# Antibody Fv variants against a RelE/ParE family toxin

The target is a RelE/ParE family toxin from a type II toxin-antitoxin system, or one domain of it. Its binding site spans helices, loops and strands, mixing arginines with nonpolar side chains.

Target: MIKSFADRRTSAMFQGKTPKGTPADLVARTQRKLVMIDQATQLDDLRVPPSNSLEALKGDRSSQHSIRVNDQWRICFVWQDGDAHDVEFCDYH

Starting Fv: VH: EVKLVESGGGLVKPGGSLKLSCAASGFDFRKSAFSWVRQTPEKRLEWVATIFPFRNIFYSLDSVKGRFTFFRDNARNTLYLQMSSLRSEDTAMYFCSRGDEHFALDYWGQGTLVTVSS VL: DVLMTQTPLSLPVGLGDQASISCRSSQSLVLGDDTNLVEWYLQKPGQSPKLLIYKASNRLSGVPDRFSGSGSGTDFTLKISRVEAEDLGVYYCFQYLDDVYTFGGGTKLEIK

The predicted pose of the binder on its target:
């Protein structure tokens, strides 16, 4: 379950709102991925579908994981005890 | 042994409705994703819809959006495709298929034929 | 949507010959870890499709080692090193990187 968001844009997309300048198709895709995170009970649940490309992050984000939205965007989060925290839609390079 | 068995196909008039079923056994149904894929009379394969693990959350081709609803009964290990407002271009053999962390469509049922004709 | 273009449409071969089937995508199918989300299927006459290759190059357990997949990005190939009669049918490539999954048009492998 998602317990917190890192920013308002991510929270808005989870609610199905379209932030200014964000294509509606990207919002719809992002919302589907956020719903997957909200419903996951184990981290490994997020390995399906394979295009999620679930990964543990490194460096300053080493406590975090991410799943893919497209080539430019990922959703990053902290996974603790079956819950997701600080969920963020991010341009991760 | 993994089994997927589709049923519920048949002949229907344009504008009609059908409900397809896919009975699954031999694996952890709840943790699996599933897809409907159809094969046209011209033998083209076309993905129709995917349902995610655990809950009734699916996405589909735009051309069937609002006409087809994909849902799962985790207690009965069965998938359903409710089709409405059927058109001649929906005529196909409909397969259900399983996916997981490695595969999109690793096991396919034998299919059920849907014919939409006047 | 990602367009998957298969060539050839029909591939006549002799038994024991090598066969090569090409699939080209309209956009890159590679993930950041170099994984390419491509599957290959064989549909024999009167049967449902069966998975042969996943992630572009991995054989499914039980698939003979005469089948091999290769390629990256937009260009993918399925090779059969020594065609047997049981290999005849229609081969499809498939991408699952995008949310809208798409198949190639198929390649019919047949005896010349």
């Amino acid at each position: 379950m998602i317990k917190s968001f890192a920013d308002r844009r991510t929270s808005a997309m989870f609610q199905g709102k379209t932030p200014k300048g964000t294509p509606a198709d990207l919002v719809a895709r992002t919302q589907r991925k956020l719903v997957m995170i909200d419903q996951a009970t184990q981290l490994d649940d997020l390995r399906v579908p394979p295009s999620n490309s679930l990964e543990a992050l490194k460096g300053d984000r080493s406590s975090q994981h991410s799943i893919r939205v497209n080539d430019q965007w990922r959703i990053c989060f902290v996974w603790q005890d079956g819950d997701a925290h600080d969920v963020e839609f991010c341009d991760y390079h | 042994e993994v089994k997927l068995v589709e049923s519920g196909g048949g002949l229907v008039k344009p504008g009609g409705s059908l409900k397809l079923s896919c009975a699954a056994s031999g694996f952890d149904f709840r943790k699996s994703a599933f897809s409907w894929v159809r094969q046209t009379p011209e033998k083209r394969l076309e993905w129709v819809a995917t349902i995610f693990p655990f809950r009734n959350i699916f996405y589909s081709l735009d051309s069937v959006k609002g006409r087809f609803t994909f849902f799962r009964d985790n207690a009965r290990n069965t998938l359903y495709l409710q089709m409405s407002s059927l058109r001649s271009e929906d005529t196909a053999m409909y397969f259900c298929s399983r996916g997981d962390e490695h595969f999109a469509l690793d096991y396919w049922g034998q299919g059920t034929l849907v014919t939409v004709s006047s | 949507d990602v367009l998957m273009t298969q060539t050839p449409l029909s591939l006549p071969v002799g038994l024991g010959d090598q066969a090569s089937i090409s699939c080209r995508s309209s956009q890159s199918l590679v993930l950041g870890d170099d994984t390419n989300l491509v599957e290959w299927y064989l549909q024999k006459p009167g049967q449902s499709p069966k998975l042969l290759i996943y992630k572009a190059s991995n054989r499914l357990s039980g698939v003979p080692d005469r089948f091999s997949g290769s390629g990256s990005g937009t260009d993918f190939t399925l090779k059969i090193s020594r065609v047997e009669a049981e290999d005849l049918g229609v081969y499809y490539c498939f991408q699952y990187l995008d949310d809208v999954y798409t198949f190639g048009g198929g390649t019919k492998l047949e005896i010349k």

All structures and binding outcomes are computer predictions, not measurements. H: and L: mark the antibody's heavy and light chains, numbered sequentially; unprefixed residues are the target's. Each variant is compared with the parent, the best design so far.

Initially, CDR-H2 covers Val35, Met36, Gln39, Asp45, Val48 and Pro49, while CDR-H3 touches Arg47. The light chain rests on Pro50 and Ser51 and also reaches Arg29, Arg32, Ser53 and Arg68.

## 1. H:Phe52Arg/L:Leu31Pro

This pair is predicted to be very harmful. H:Phe52 lies against Met36 and Pro49, whereas arginine keeps only Met36. L:Pro31 touches Arg68 instead of Ser53, and the Fv shifts, losing contacts with Val35, Arg32 and Pro50. Either a charge on a nonpolar patch or a constrained CDR-L1 could be responsible.

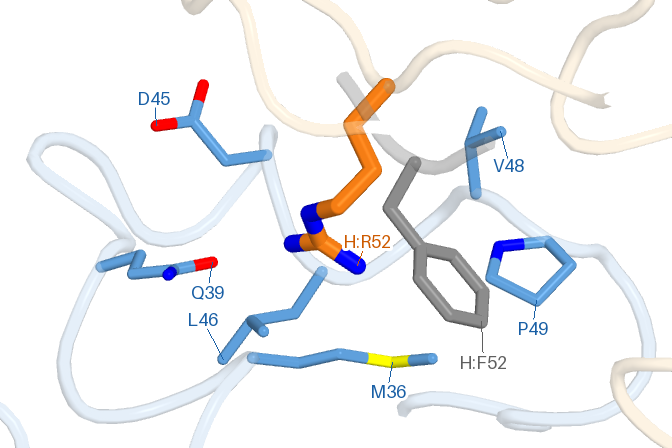
H:Phe52Arg beside Met36, Gln39, Asp45, Leu46, Val48 and Pro49, with the old side chain gray, the new orange and target residues blue. Here and below, any dashes link polar atoms that lie close in one sampled model; the text counts only contacts that most of the models share.

## 2. H:Phe54Tyr

The change is predicted to be harmless, without gain. Both rings rest on Asp45, so the added hydroxyl appears to matter little. The parent stays.

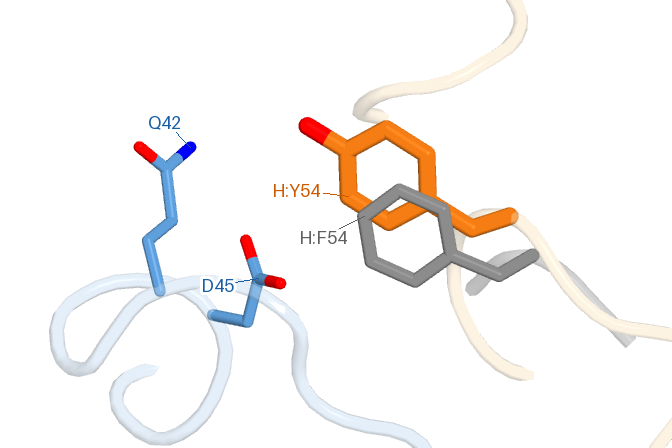
H:Phe54Tyr with Gln42 and Asp45.

## 3. H:Ile57Thr/L:Leu37Ile

The prediction for these changes is harmful. H:Thr57 trades packing on Val35 and Gln39 for a hydrogen bond to Gln39. L:Ile37, branching nearer the backbone, loses leucine's hold on Pro50 and Ser51. H:Lys65 also approaches the like-charged Arg32. The new bonding probably cannot repay the lost packing.

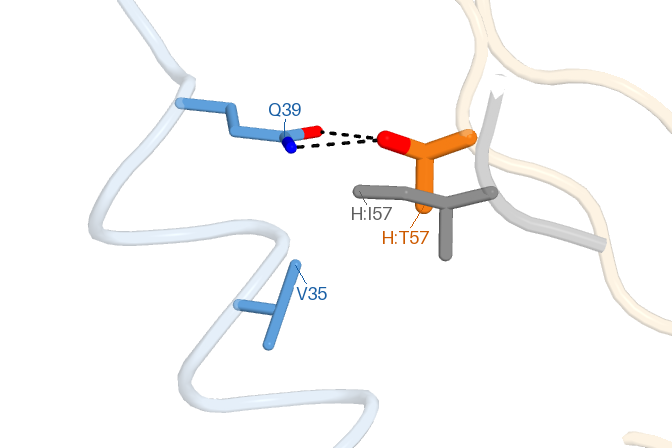
H:Ile57Thr with Val35 and Gln39.

## 4. H:Phe52Leu/H:Asp100Phe

Together these are predicted to be harmful. H:Leu52 keeps Met36 but misses Pro49, suggesting that hydrophobicity alone is insufficient. In CDR-H3, H:Asp100 only grazes Val48 and Pro50; phenylalanine finds no lasting partner, and neighboring H:Glu101 leaves Arg47.

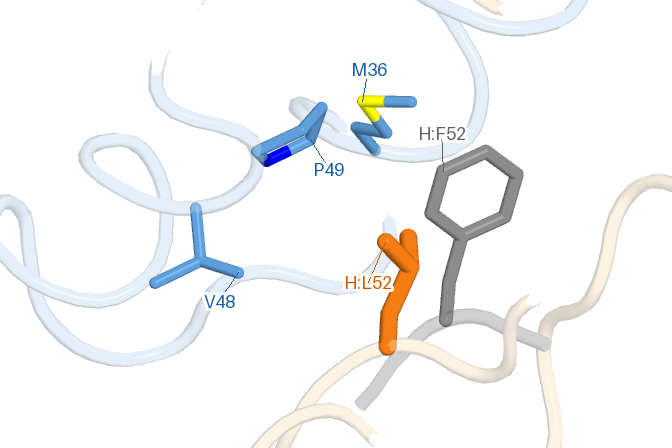
H:Phe52Leu with Met36, Val48 and Pro49.

## 5. L:Leu31Thr/L:Asp99Gln

This variant is expected to be harmful. Neutral L:Gln99 lies against Arg32 and Met36 but forfeits aspartate's salt bridges to Arg29 and Arg32. L:Thr31 leaves Ser53 and only brushes Arg68, Asn70 and Asp71. The Fv moves, and a new H:Arg55 salt bridge to Asp45 apparently fails to compensate.

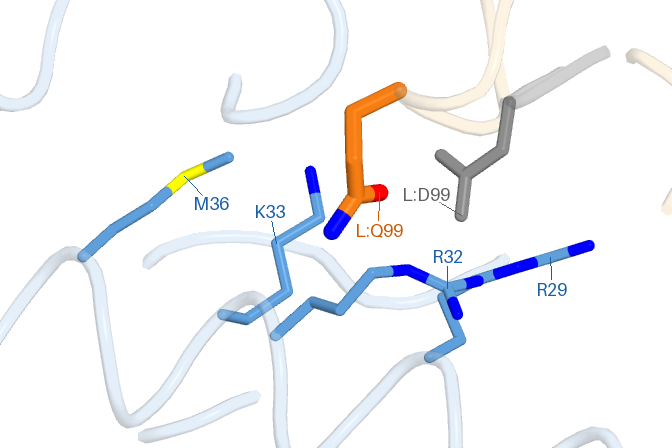
L:Asp99Gln with Arg29, Arg32, Lys33 and Met36.

## 6. H:Arg55Ser/L:Asp98Trp

The combination is predicted to be harmful. H:Ser55 replaces packing on Gln39 with a hydrogen bond. L:Trp98 gives up the salt bridge to Arg29, scarcely touching it, and L:Leu97 leaves Arg68. The missing charge pair is a plausible cause, though not isolated.

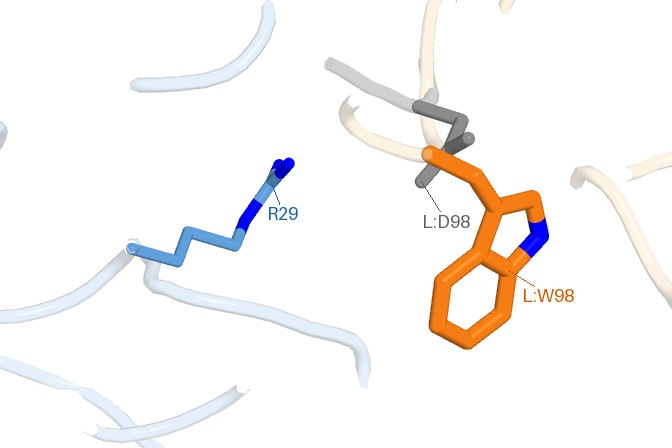
L:Asp98Trp with Arg29.

## 7. L:Asp99Asn

On its own, this change is predicted to be harmful. Asparagine still touches Arg32 but forms neither salt bridge. Because it closely matches aspartate in size, the result points to negative charge as this position's contribution.

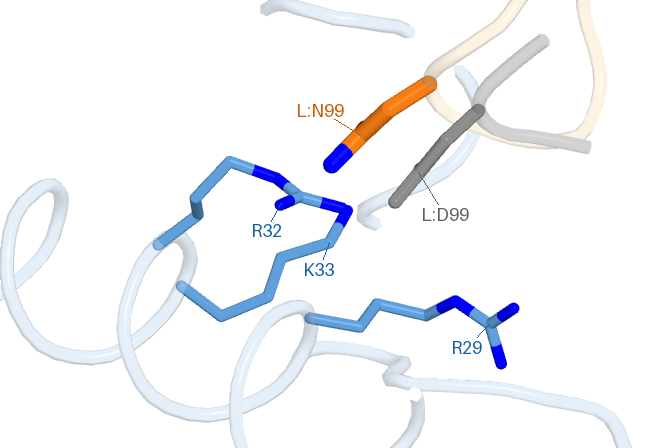
L:Asp99Asn with Arg29, Arg32 and Lys33.

## 8. H:Phe52Asp

Aspartate here is predicted to be harmful. It loses Pro49 and hardly reaches Met36. H:Phe54 takes up Met36 and Gln39, but H:Ile57 releases Val35 and Gln39. A small, charged group seems poorly suited to this nonpolar patch.

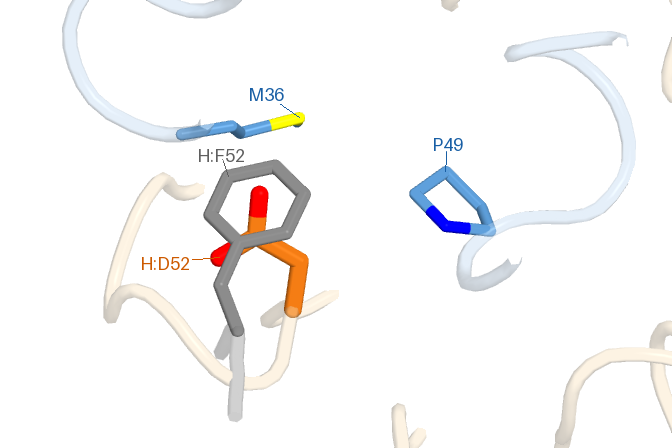
H:Phe52Asp with Met36 and Pro49.

## 9. L:Tyr96Gln

This single change is predicted to be very harmful. The tyrosine ring sits on Pro50, whereas glutamine merely skims Ser51. The Fv shifts, and CDR-H2 loses contacts with Val48, Asp45 and Gln39. The ring probably helps position the whole antibody.

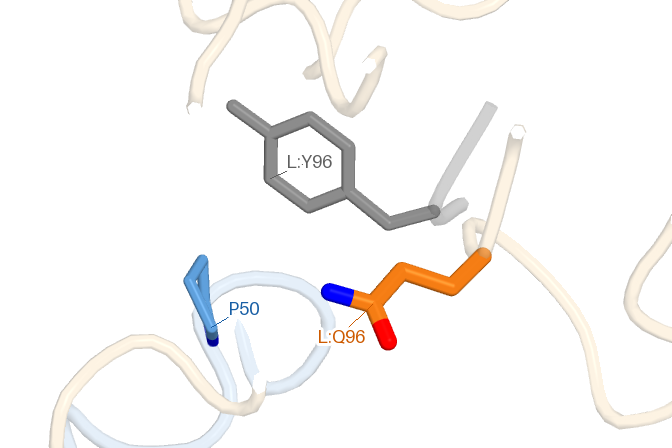
L:Tyr96Gln with Pro50.

## 10. L:Gly32Ser/L:Asp99Glu

These changes are predicted to be helpful, and the variant becomes the parent. The longer L:Glu99 retains the charge and the Arg32 salt bridge, although it lets go of Arg29. H:Phe52 gains Val48, and H:Tyr59 moves from Arg32 to Met36. Neither glycine nor serine at L:32 holds the target, so any effect there is presumably indirect. Credit cannot be assigned to either change alone.

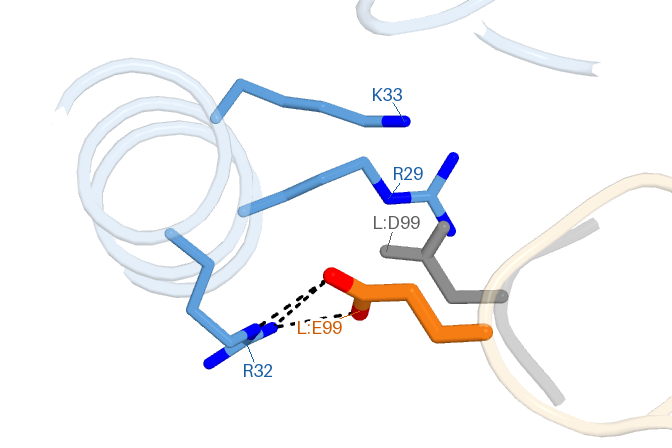
L:Asp99Glu with Arg29, Arg32 and Lys33.

## 11. H:Phe54Tyr/L:Leu97Arg

The pair is predicted to be very harmful. H:Tyr54 keeps Asp45. At L:97, the backbone hydrogen bond moves from Ser51 to Arg68, and the new arginine pairs with Asp71 but crowds the positive Arg68. The recently gained Val48 and Met36 contacts disappear. Since H:Phe54Tyr was harmless in the earlier parent, the arginine is the likelier cause.

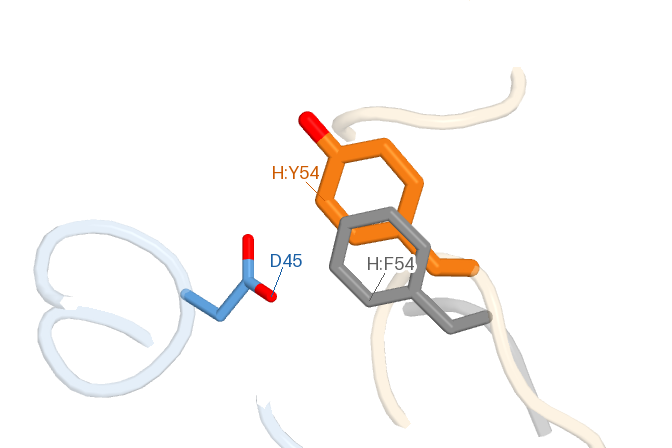
H:Phe54Tyr with Asp45.

## 12. H:Phe103Thr

This CDR-H3 change is predicted to be helpful and is carried forward. Phenylalanine has no stable target contact, and threonine only grazes Pro50. H:Arg55 gains a backbone hydrogen bond with Gln39, while H:Phe52 loses Val48. These contacts do not clearly explain the gain.

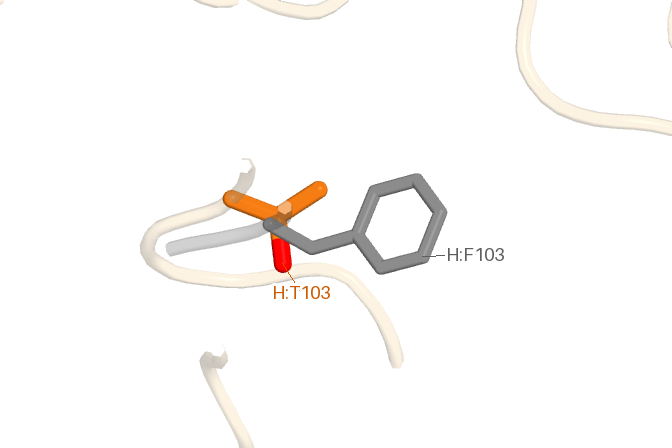
H:Phe103Thr, with no target residue near enough to draw.

## 13. L:Tyr96Leu/L:Leu97Gln

This combination is expected to be harmful. L:Leu96 still covers Pro50. L:Gln97 exchanges packing on Arg68 and the Ser51 hydrogen bond for a backbone bond to Arg68. Although L:Glu99 gains a salt bridge to Arg29, H:Phe54 loses Met36, Ala40 and Leu46, suggesting that CDR-L3 influences how the heavy chain sits.

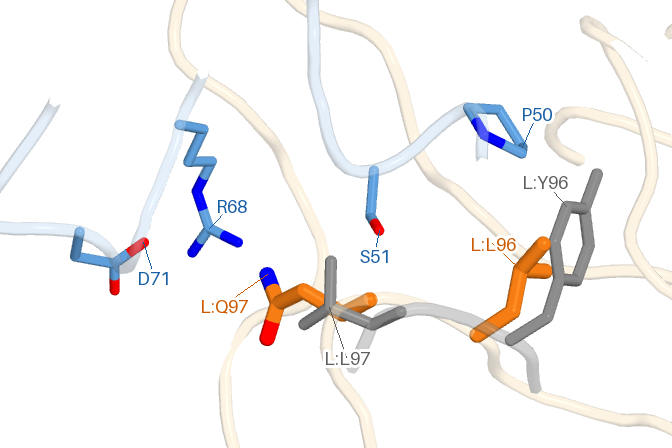
L:Leu97Gln and L:Tyr96Leu with Pro50, Ser51, Arg68 and Asp71.

## 14. H:Glu101Ser

Serine is predicted to be harmless but no improvement, so the parent stays. Both side chains lie against Arg47 without a salt bridge, which may explain why this charge is dispensable.

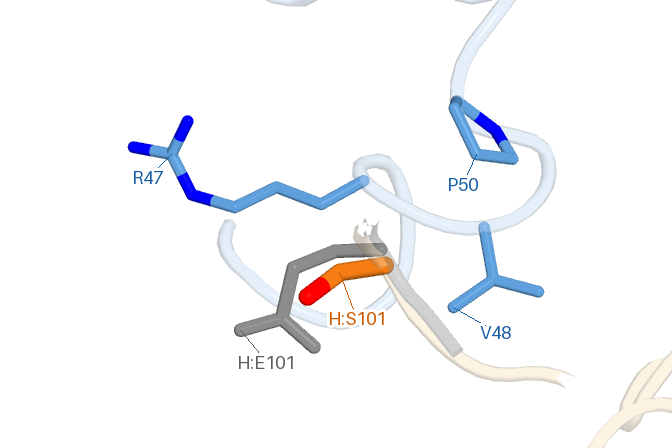
H:Glu101Ser with Arg47, Val48 and Pro50.

## 15. H:Phe34Leu/H:Arg55Glu

The prediction is helpful, and both changes enter the parent. H:34 makes no lasting target contact before or after. H:Glu55 preserves the backbone hydrogen bond with Gln39, while some CDR-H2 packing on Met36 and Ala40 is lost. Contacts leave the gain unexplained; charge reversal may suit the arginine-rich site, or H:Leu34 may act within the antibody.

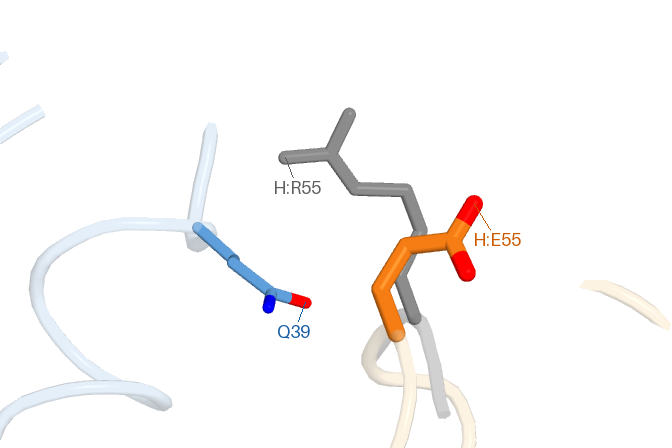
H:Arg55Glu with Gln39.

## 16. H:Lys31Thr/L:Leu37Tyr

These changes are predicted to be harmful. H:Thr31 loses lysine's faint contacts with Gln42, Asp45 and Val48. L:Tyr37 covers Pro50 and Ser51 as leucine does, and H:Ile57 regains Met36. No clear cause emerges from the contacts.

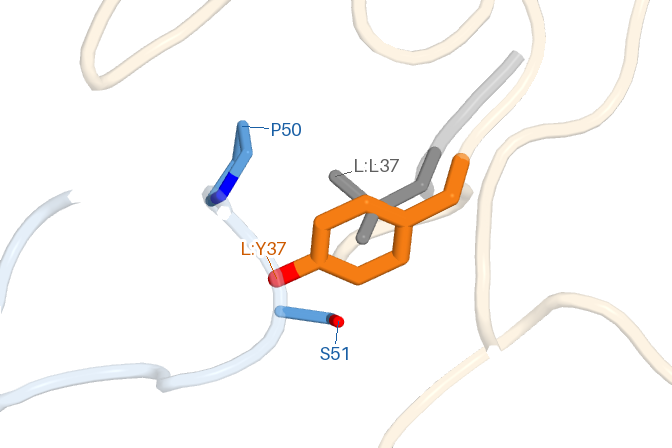
L:Leu37Tyr with Pro50 and Ser51.

## The best design

Variant 15 is best overall, with a confidently modelled interface and far better predicted binding than the start. It carries H:Phe34Leu/H:Arg55Glu/H:Phe103Thr and L:Gly32Ser/L:Asp99Glu.

Final Fv: VH: EVKLVESGGGLVKPGGSLKLSCAASGFDFRKSALSWVRQTPEKRLEWVATIFPFENIFYSLDSVKGRFTFFRDNARNTLYLQMSSLRSEDTAMYFCSRGDEHTALDYWGQGTLVTVSS VL: DVLMTQTPLSLPVGLGDQASISCRSSQSLVLSDDTNLVEWYLQKPGQSPKLLIYKASNRLSGVPDRFSGSGSGTDFTLKISRVEAEDLGVYYCFQYLDEVYTFGGGTKLEIK

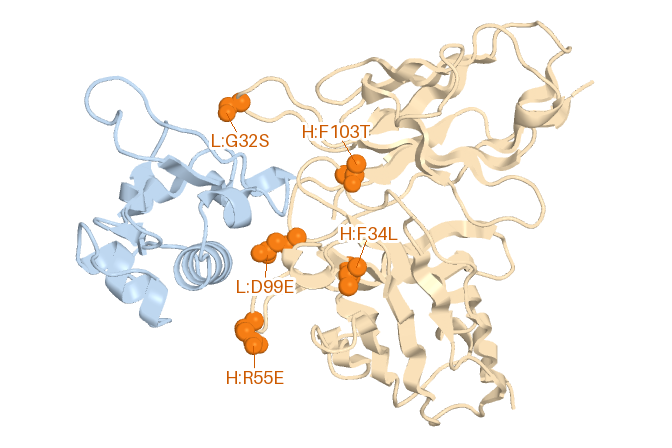
The final complex, with the target pale blue, the antibody pale orange and side chains differing from the start as orange spheres.

## What the target wants

The predictions favor aromatic rings on the target's two adjacent prolines: H:Phe52 on Pro49 and L:Tyr96 on Pro50. Nonpolar side chains surround them, with H:Pro53 on Val48, H:Phe54 on Met36 and Gln39, H:Ile57 on Arg32 and Val35, L:Leu37 on Pro50 and Ser51, and L:Leu97 on Arg68.

They also favor acids in CDR-L3, where L:Asp98 pairs with Arg29 and Arg68, and L:Glu99 with Arg32. Glutamate at H:55 and threonine at H:103 fit the best design, while H:54 tolerates tyrosine and H:101 serine.

The clearest changes to avoid are replacing the rings at H:52 or L:96 with polar groups and neutralizing L:99. Paired changes also caution against losing the acid at L:98 or placing a positive charge beside Arg68.